Antibody Fv variants against an ArsR family transcriptional regulator

The target is an ArsR family transcriptional regulator from Alphaproteobacteria.

Target sequence: MTSVHATLQRPENTAPIFAALGDPWRLSIVERLGEDGPLPTSRLNGPGSGVTRQGITKHLRVLEQAGLVESFRVGRDRFWRLRVEQLVIARRYLDQVSAEWEDRLARLKSLVEG

Starting Fv, with the heavy chain (HC) and light chain (LC) each numbered sequentially: VH: QVQLQESGPGLVKPSETLSLTCTVSGFSVSRGSWHWVRQAPGKGLEWLGVIGAEGATIYNTPFTSRLTISVDTSKNQFSLKLSSVTAADTAVYYCARFVYLSLQHWGQGTLVTVSS VL: EIVLTQSPDFQSVTPKEKVTITCRASQSIKYNLHWYQQKPDQSPKLLIKHAELLESGIPSRFSGSGSGTDFTLTINSLEAEDAATYYCQQNYSNLPTFGQGTKLEIK

Structure prediction before any mutation:
């Protein structure tokens, strides 16, 4: 039983991803791009965002540096789209933590019942 | 729950314009990413293009000169027009919604035949 | 343009057998590959997204794996209802493309 597909995700590889997602505005941008993207920058700082044009650009750069979004041009406009690669890494890390927790609960149950 | 339904003429004459409408239920067309995909009889799936929430479009390269995708927010619909059609444009046409980089919601499809 | 090449084009299969379908991309698409099932006279249905994530409501006999250029869809105990055509699709670029399809038929 080889666990080639169970590559462990280390905290130092995942912490930057969670740091980038640890802001309600950036979570909103990721959700927006997942649901509605790709979108031009102007739509990401529209009504209801509460963030200035300069502020939204800083958030996008933080997300971009973490590999969560990328930009491209369509005509004169700059568009942003979601990149899933780092989300897959983050999900695998959370799966590891969840699996370890379940294993610890199973051992505790065995001790109590045993 | 999002539902998509294609409508339009099933028969189009060569050199004319193929025109289809997708009616969206359970979600606002003013949000989202709205796609057209087609499938010639016995063939595979071919992506045609997308219109996004802002009205910006991206078309597959072979169709850039002939394809127009548009949105009517008052009717909660998006539409496809393909000009100068030939028999090669005979296909089942699907509308679809793109969510988190995959096509999660599909219409039932409508066959359009291009014939004299 | 990113070309996706599926293998095989067609396979005649026996119920309860394990079936493997491959998809190869002309360049790295990392995890940006999705699998769809299309039964005769029906719309495509999303099975697996991001190479490995099973869509809600899809039976656990379906699984996906791979990254980069080589991807696999596996059906671990084929059922008669799985007779369909299967397509891979990439969204690494802003011009999505589909593989040519793999048709599975029941013997």
């Amino acid at each position: 039983m080889t666990s080639v597909h169970a590559t462990l995700q280390r905290p130092e590889n995942t912490a930057p991803i969670f740091a980038a997602l640890g802001d309600p505005w950036r979570l909103s941008i990721v959700e927006r791009l997942g649901e509605d993207g790709p979108l031009p920058t102007s739509r990401l700082n529209g009504p209801g965002s509460g963030v200035t044009r300069q502020g939204i650009t800083k958030h996008l750069r933080v997300l971009e540096q973490a590999g969560l979004v990328e930009s491209f041009r369509v005509g004169r406009d700059r568009f942003w789209r979601l990149r899933v690669e780092q989300l897959v890494i983050a999900r695998r890390y959370l799966d590891q933590v969840s699996a370890e927790w379940e294993d610890r609960l199973a051992r505790l149950k065995s001790l109590v019942e045993g | 729950q999002v539902q998509l339904q294609e409508s339009g003429p099933g028969l189009v004459k060569p050199s004319e314009t193929l025109s289809l409408t997708c009616t969206v239920s359970g979600f606002s067309v003013s949000r989202g990413s709205w796609h057209w995909v087609r499938q010639a009889p016995g063939k595979g799936l071919e992506w045609l293009g997308v219109i996004g929430a802002e009205g910006a479009t991206i078309y597959n390269t072979p169709f850039t000169s002939r394809l127009t995708i548009s949105v009517d927010t008052s009717k909660n619909q998006f539409s496809l027009k393909l000009s100068s059609v030939t028999a090669a444009d005979t296909a089942v046409y699907y509308c679809a919604r793109f969510v988190y980089l995959s096509l999660q919601h599909w219409g039932q499809g409508t066959l359009v035949t291009v014939s004299s | 343009e990113i070309v996706l090449t599926q293998s095989p084009d067609f396979q005649s299969v026996t119920p309860k057998e394990k079936v493997t379908i491959t998809c190869r991309a002309s360049q790295s698409i990392k995890y940006n590959l999705h699998w769809y099932q299309q039964k005769p006279d029906q719309s495509p249905k999303l099975l697996i997204k991001h190479a490995e994530l099973l869509e809600s409501g899809i039976p656990s006999r379906f699984s996906g794996s791979g990254s980069g250029t080589d991807f696999t869809l596996t059906i671990n105990s084929l059922e008669a209802e799985d007779a369909a055509t299967y397509y891979c699709q990439q969204n690494y670029s802003n011009l999505p493309t589909f593989g040519q399809g793999t048709k599975l038929e029941i013997k």

All structures and binding effects described here are computed estimates that have yet to be confirmed by experiment.

Trial 1. HC Arg31Glu + LC Glu52Gln ranks far worse than the starting design, which is kept. At the start, HC Arg31 in CDR-H1 forms a salt bridge with target Asp36, and LC Glu52 in CDR-L2 pairs with target Arg91 and Arg92. The variant cannot be placed reliably on the target. Setting an acid against an acid while neutralizing the partner of the arginines probably costs attraction at both sites, though the two effects cannot be separated.

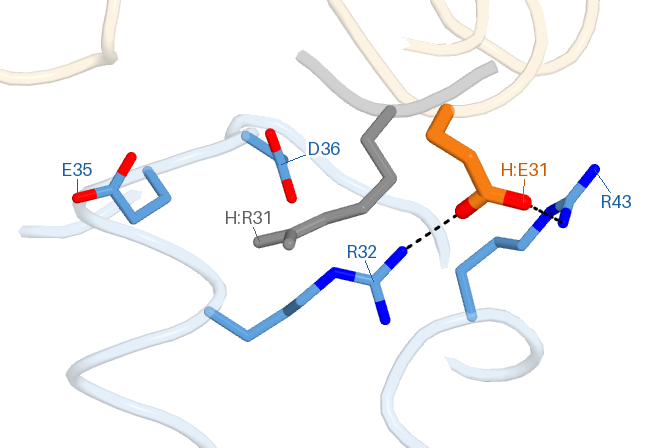
HC Arg31Glu with target Arg32, Glu35, Asp36 and Arg43, showing the old side chain in gray, the new one in orange and target residues in blue. In every panel, a dashed line is a polar contact in that particular model; the text counts only contacts that most of the models share.

Trial 2. HC Leu101Arg + LC Tyr31Phe is inferior to the start by the score and is dropped. HC Leu101 in CDR-H3 rests against target Val84; arginine also reaches the backbone of target Leu82, but brings its positive charge close to target Arg81. In CDR-L1, phenylalanine keeps the ring against target Val88 and Arg92 but lacks the hydrogen bond to the latter. Either the repulsion or the missing hydroxyl could account for the decline.

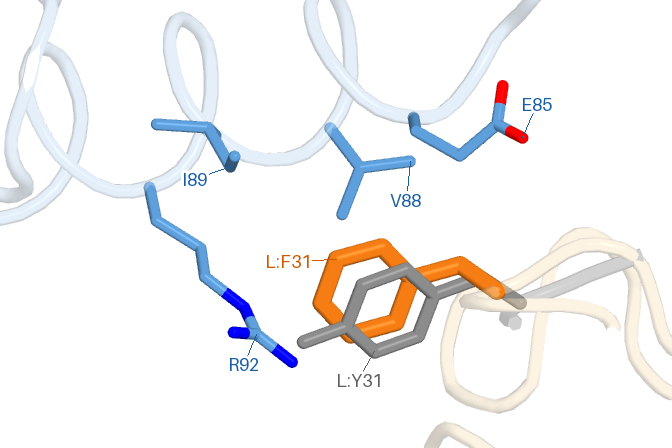
LC Tyr31Phe with target Glu85, Val88, Ile89 and Arg92.

Trial 3. HC Ile58Leu + LC Asn91Asp ranks better and becomes the best design so far. HC position 58 in CDR-H2 has no consistent contact with the target in either form. LC position 91 in CDR-L3 keeps its backbone hydrogen bond to target Arg81, and the added negative charge may complement that arginine. Elsewhere, HC Val99 gains contact with target Glu35, while HC Glu54 loses its packing against target Pro40 and Arg43.

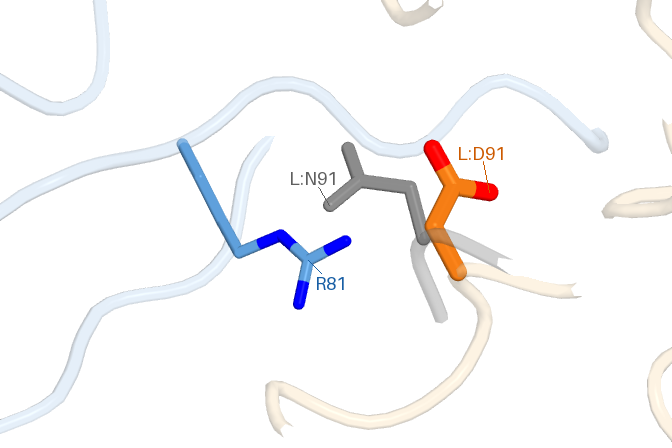
LC Asn91Asp beside target Arg81.

Trial 4. LC Asp91Asn alone ranks worse than the best design so far, so the aspartate stays. The backbone hydrogen bond to target Arg81 survives, as expected for a bond that does not use the binder's side chain. Because HC Leu58 is unchanged, this trial isolates a benefit of LC Asp91 in this background, plausibly an electrostatic one.

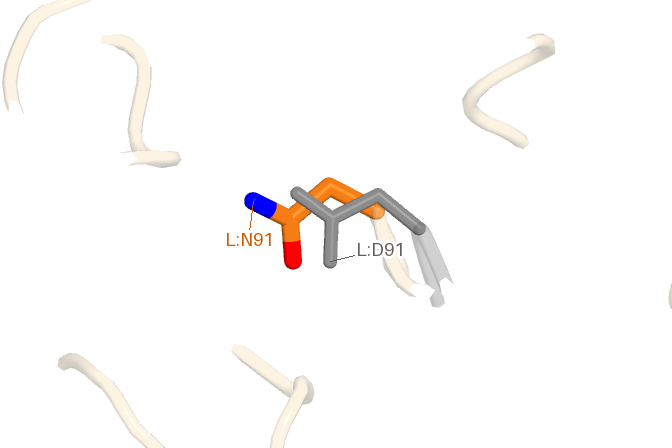
LC Asp91Asn, with no target residue near enough to be drawn.

Trial 5. With HC Ala53Gly + HC Phe98Leu, the ranking is essentially unchanged, and neither substitution is kept. HC Ala53 in CDR-H2 only grazes the target's Pro38 to Pro40 loop and Phe79, and glycine gives up that contact. HC position 98 in CDR-H3 stays at the fringe, near target Gly37. Neither original side chain is much engaged, which may explain why trimming them is tolerated.

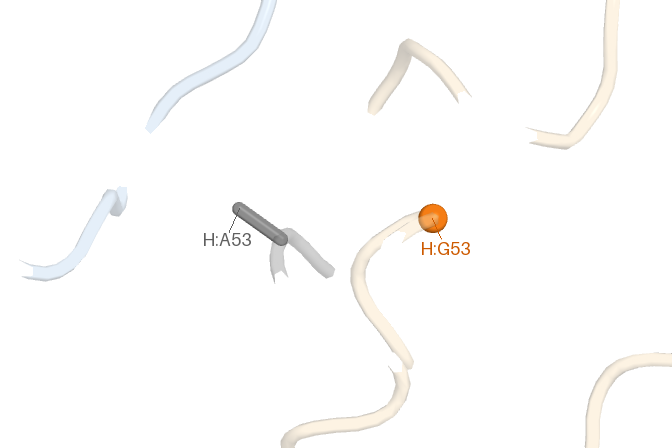
HC Ala53Gly, with the old binder laid onto the new pose and no target residue near enough to be drawn.

Trial 6. HC Leu101Tyr comes out about level with the best design so far, and leucine is retained. Tyrosine preserves the contacts with target Leu82 and Val84, extends to target Pro38 and Arg81, and hydrogen bonds to the backbone of target Leu33 and Leu82. Meanwhile, HC Ala56 loses contact with target Val74, and HC Val99 with target Glu35. The site evidently has room for a ring, but the added contacts bring no net gain.

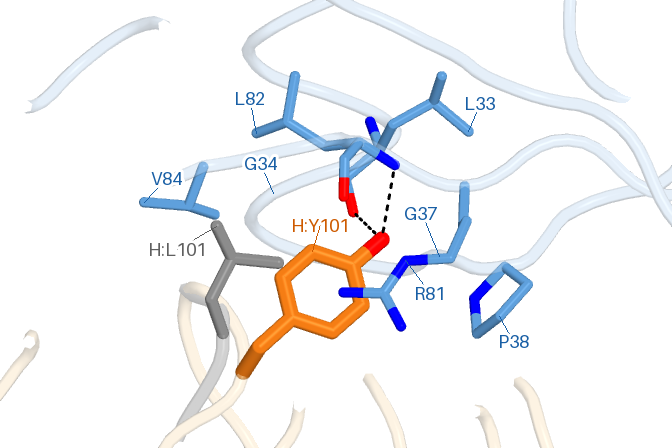
HC Leu101Tyr among target Leu33, Pro38, Arg81, Leu82 and Val84.

Trial 7. HC Gly32His + LC His50Val is far inferior by the score and is discarded. The histidine in CDR-H1 adds packing and a hydrogen bond at target Glu35, where glycine had only faint contact. The valine in CDR-L2 keeps contact with target Val84 and adds Val88. These local gains do not explain the result. CDR-H3 loses packing against target Gly34, Glu35 and Leu82, so one possibility is that the substitutions displace that loop.

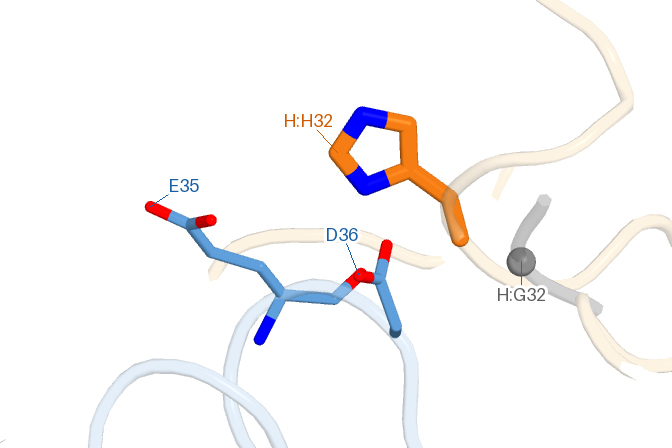
HC Gly32His beside target Glu35 and Asp36.

Trial 8. HC Ala56Gly ranks far worse, and alanine stays. Its methyl group in CDR-H2 lies against target Val74 and Phe79, a hydrophobic patch on the strands, and glycine makes no lasting contact there. The salt bridge from nearby HC Glu54 to target Arg43 also disappears. As this is the only substitution, the methyl clearly matters, probably both for covering the patch and for keeping the loop less flexible.

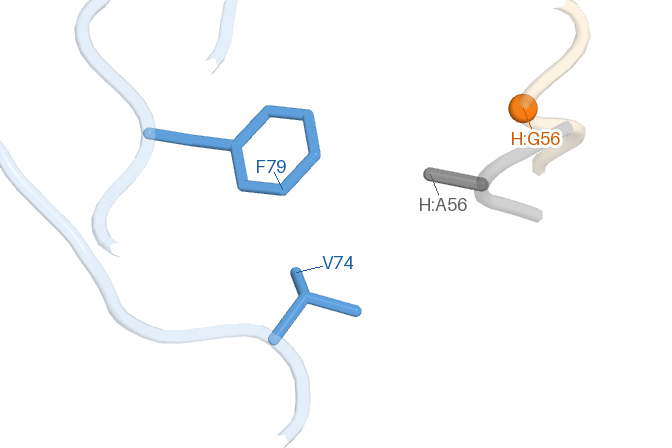
HC Ala56Gly with target Val74 and Phe79.

Trial 9. HC Arg31Asn + LC Ser93Gly falls far below the best design so far and is not kept. No dependable complex is predicted. Asparagine cannot replace the salt bridge from HC Arg31 to target Asp36, while LC Ser93 only brushes target Arg81, although glycine could loosen CDR-L3. Together with trial 1, this points to a need for HC Arg31, but neither trial changes it alone.

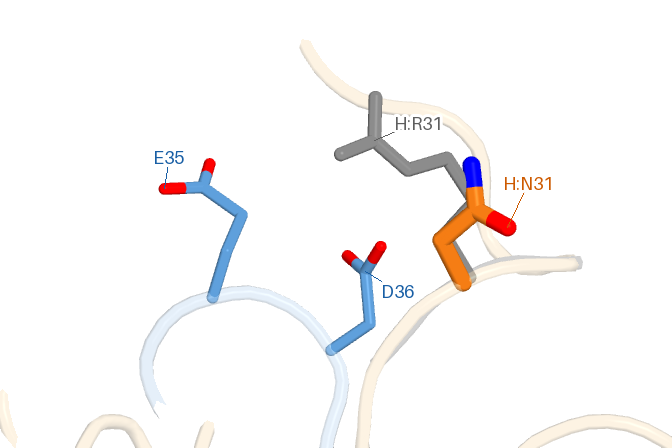
HC Arg31Asn near target Glu35 and Asp36, with the variant laid onto the earlier design's pose.

Trial 10. HC Ala53Tyr + LC Glu52Gln is inferior by the score, leaving the best design so far in place. The tyrosine lies against target Leu39, Pro40 and Arg43 and hydrogen bonds to that arginine, well beyond the reach of alanine. LC Gln52, however, trades the salt bridges to target Arg91 and Arg92 for a hydrogen bond to Arg92. The lost charge pairing is a likely cause, though the bulky tyrosine may carry its own cost.

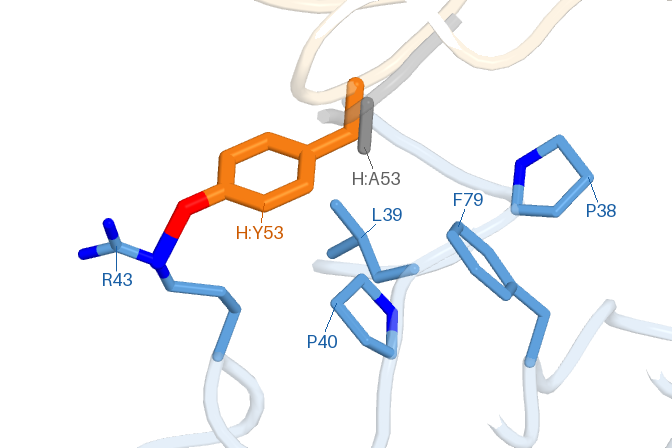
HC Ala53Tyr with target Pro38, Leu39, Pro40, Arg43 and Phe79.

Trial 11. HC Tyr100Arg + LC Tyr92Glu ranks far worse, and both tyrosines are retained. HC Tyr100 in CDR-H3 makes a backbone-to-backbone hydrogen bond with target Gly34 and lies against target Gly34 and Glu35. LC Tyr92 in CDR-L3 meets target Arg83 through packing and a backbone hydrogen bond. The new charges look complementary to these neighbors, yet the variant has no reliable modelled pose, so contacts cannot show which substitution does the harm.

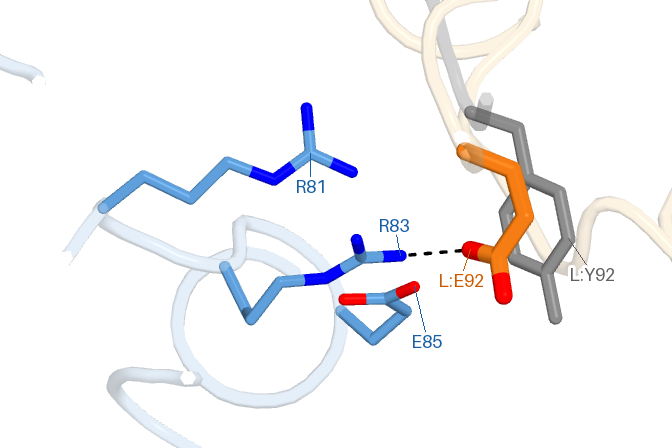
LC Tyr92Glu with target Arg81, Arg83 and Glu85.

Trial 12. HC Val99Ala makes little difference to the ranking and is not carried forward. Shortening this CDR-H3 side chain reduces its packing against target Glu35 to a glancing contact, while HC Phe27 comes to rest against the same glutamate. Either the valine contributes little or the phenylalanine compensates for it.

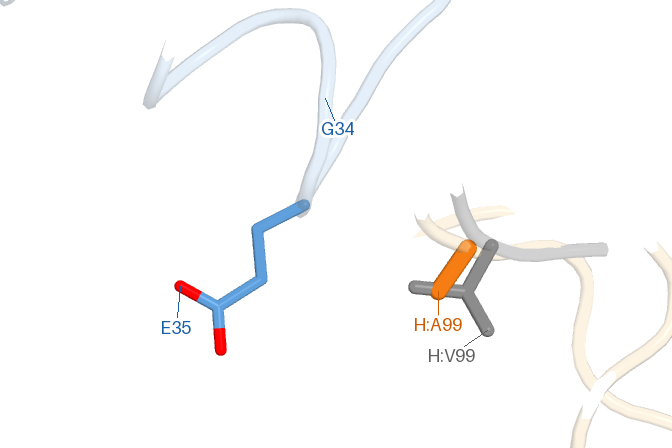
HC Val99Ala beside target Gly34 and Glu35.

Trial 13. LC Asn94Leu is superior by the score and joins the best design so far. Asparagine at this CDR-L3 position hydrogen bonds to target Arg81, whereas leucine packs against both that arginine and target Phe72. An aromatic ring and the aliphatic stretch of an arginine offer a largely nonpolar surface. Covering it appears to be worth more than a hydrogen bond that must compete with water.

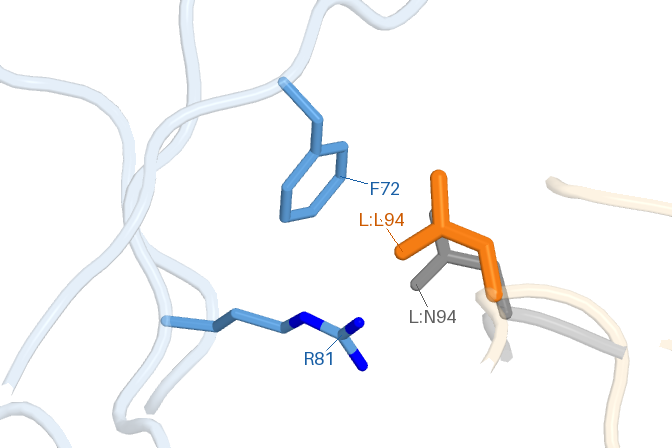
LC Asn94Leu with target Phe72 and Arg81.

Trial 14. LC Tyr31Asp + LC Ser93Tyr ranks far worse and is set aside. LC Tyr31 lies along a target helix, touching Glu85, Val88 and Arg92 and hydrogen bonding to the last. Aspartate removes the ring and would put a negative charge near target Glu85, while tyrosine at the lightly engaged LC position 93 might crowd CDR-L3. Both explanations are tentative, since the variant's position on the target is uncertain.

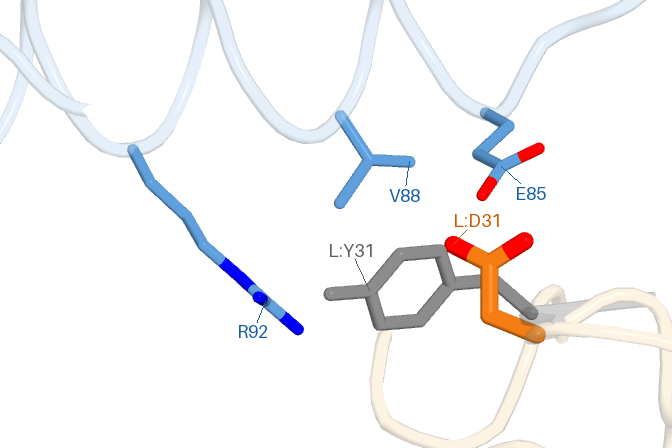
LC Tyr31Asp with target Glu85, Val88 and Arg92.

Trial 15. HC Tyr100Asn + LC Tyr92Phe roughly ties with the best design so far, which stands. HC Asn100 loses the packing against target Gly34 and Glu35 but keeps the backbone bond to Gly34. LC Phe92 still lies against target Arg83 and bonds through its backbone to target Arg81. Neither the HC ring nor the LC hydroxyl seems essential, so trial 11 more likely reflects the charged replacements or the loss of the LC ring.

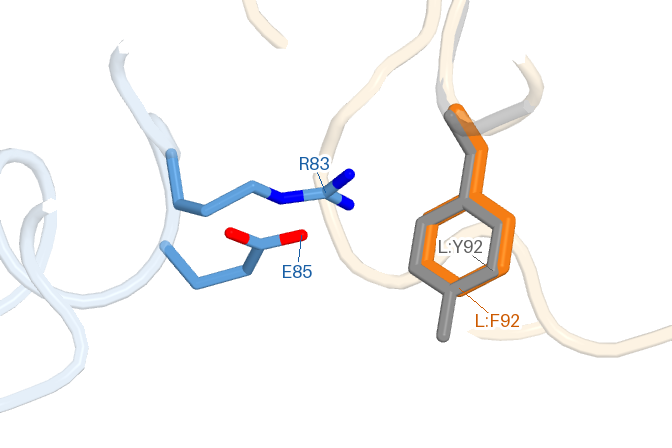
LC Tyr92Phe beside target Arg83 and Glu85.

Trial 16. HC Phe98Glu + LC Asp91Asn ranks better, and both substitutions are kept. HC Glu98 only skims target Glu35, so its own contacts do not explain the gain. LC Asn91 adds a hydrogen bond to target Arg81 alongside its backbone bond. HC Ser33 and HC Arg97 gain hydrogen bonds to the backbone of target Asp36 and Glu35, respectively, while HC Arg31 loses a salt bridge to target Glu35 and LC Asn32 a bond to target Glu85. Since LC Asp91Asn alone ranks worse in trial 4, the benefit may come from HC Glu98 or from the combination, now in the presence of LC Leu94.

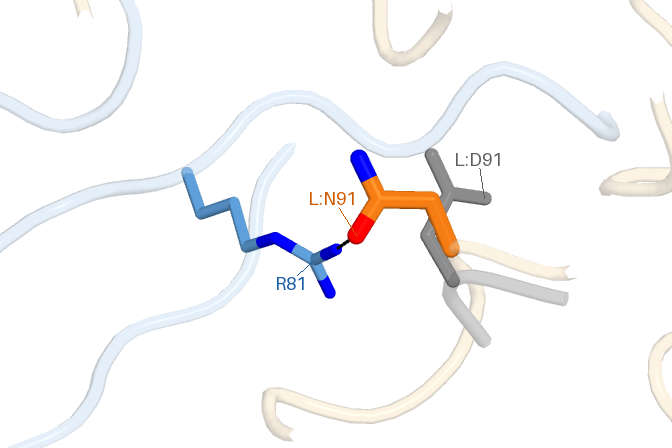
LC Asp91Asn beside target Arg81.

The best design overall is that of trial 16, which differs from the start by HC Ile58Leu + HC Phe98Glu + LC Asn94Leu. It ranks far better than the start, and its interface is predicted with confidence.

Final sequence: VH: QVQLQESGPGLVKPSETLSLTCTVSGFSVSRGSWHWVRQAPGKGLEWLGVIGAEGATLYNTPFTSRLTISVDTSKNQFSLKLSSVTAADTAVYYCAREVYLSLQHWGQGTLVTVSS VL: EIVLTQSPDFQSVTPKEKVTITCRASQSIKYNLHWYQQKPDQSPKLLIKHAELLESGIPSRFSGSGSGTDFTLTINSLEAEDAATYYCQQNYSLLPTFGQGTKLEIK

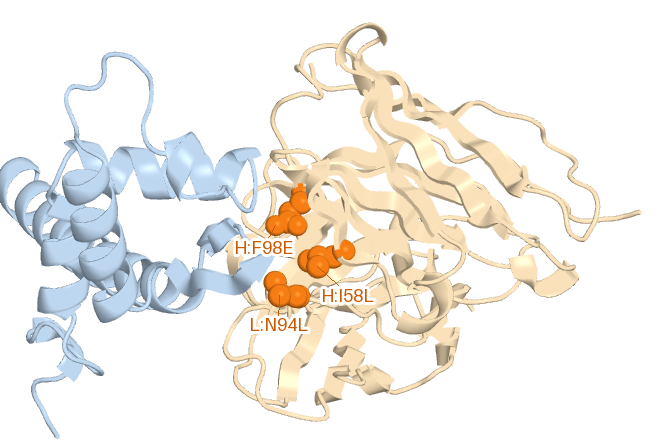
The whole final complex, with the target in pale blue, the binder in pale orange and the side chains that differ from the start as orange spheres.

The predictions favor a binder that matches the target's oppositely charged patches. Basic HC Arg31 and Arg97 meet target Asp36 and Glu35, while acidic LC Glu52 meets target Arg91 and Arg92, and HC Glu54 meets target Arg43. Every variant that replaces HC Arg31 or LC Glu52 ranks worse, though each also carries a second substitution.

They also favor nonpolar cover for the target's strands, with HC Ala56 against target Phe79 and LC Leu94 against target Phe72 and Arg81, each supported by a single substitution. Leucine or tyrosine at HC 101 suits target Leu82 and Val84, tyrosine at LC 31 suits the helix at target Val88 and Arg92, and either tyrosine or phenylalanine serves at LC 92. HC 100 keeps its backbone bond to target Gly34 as tyrosine or asparagine. The choice between aspartate and asparagine at LC 91 may depend on context, with asparagine favored here only alongside HC Glu98.

The clearest substitution to avoid is glycine at HC 56. On the weaker evidence of paired substitutions, the predictions also disfavor arginine at HC 100 or 101, an acid at LC 31 or 92, and HC Gly32His + LC His50Val. Extra contacts alone are a poor guide to stronger predicted binding.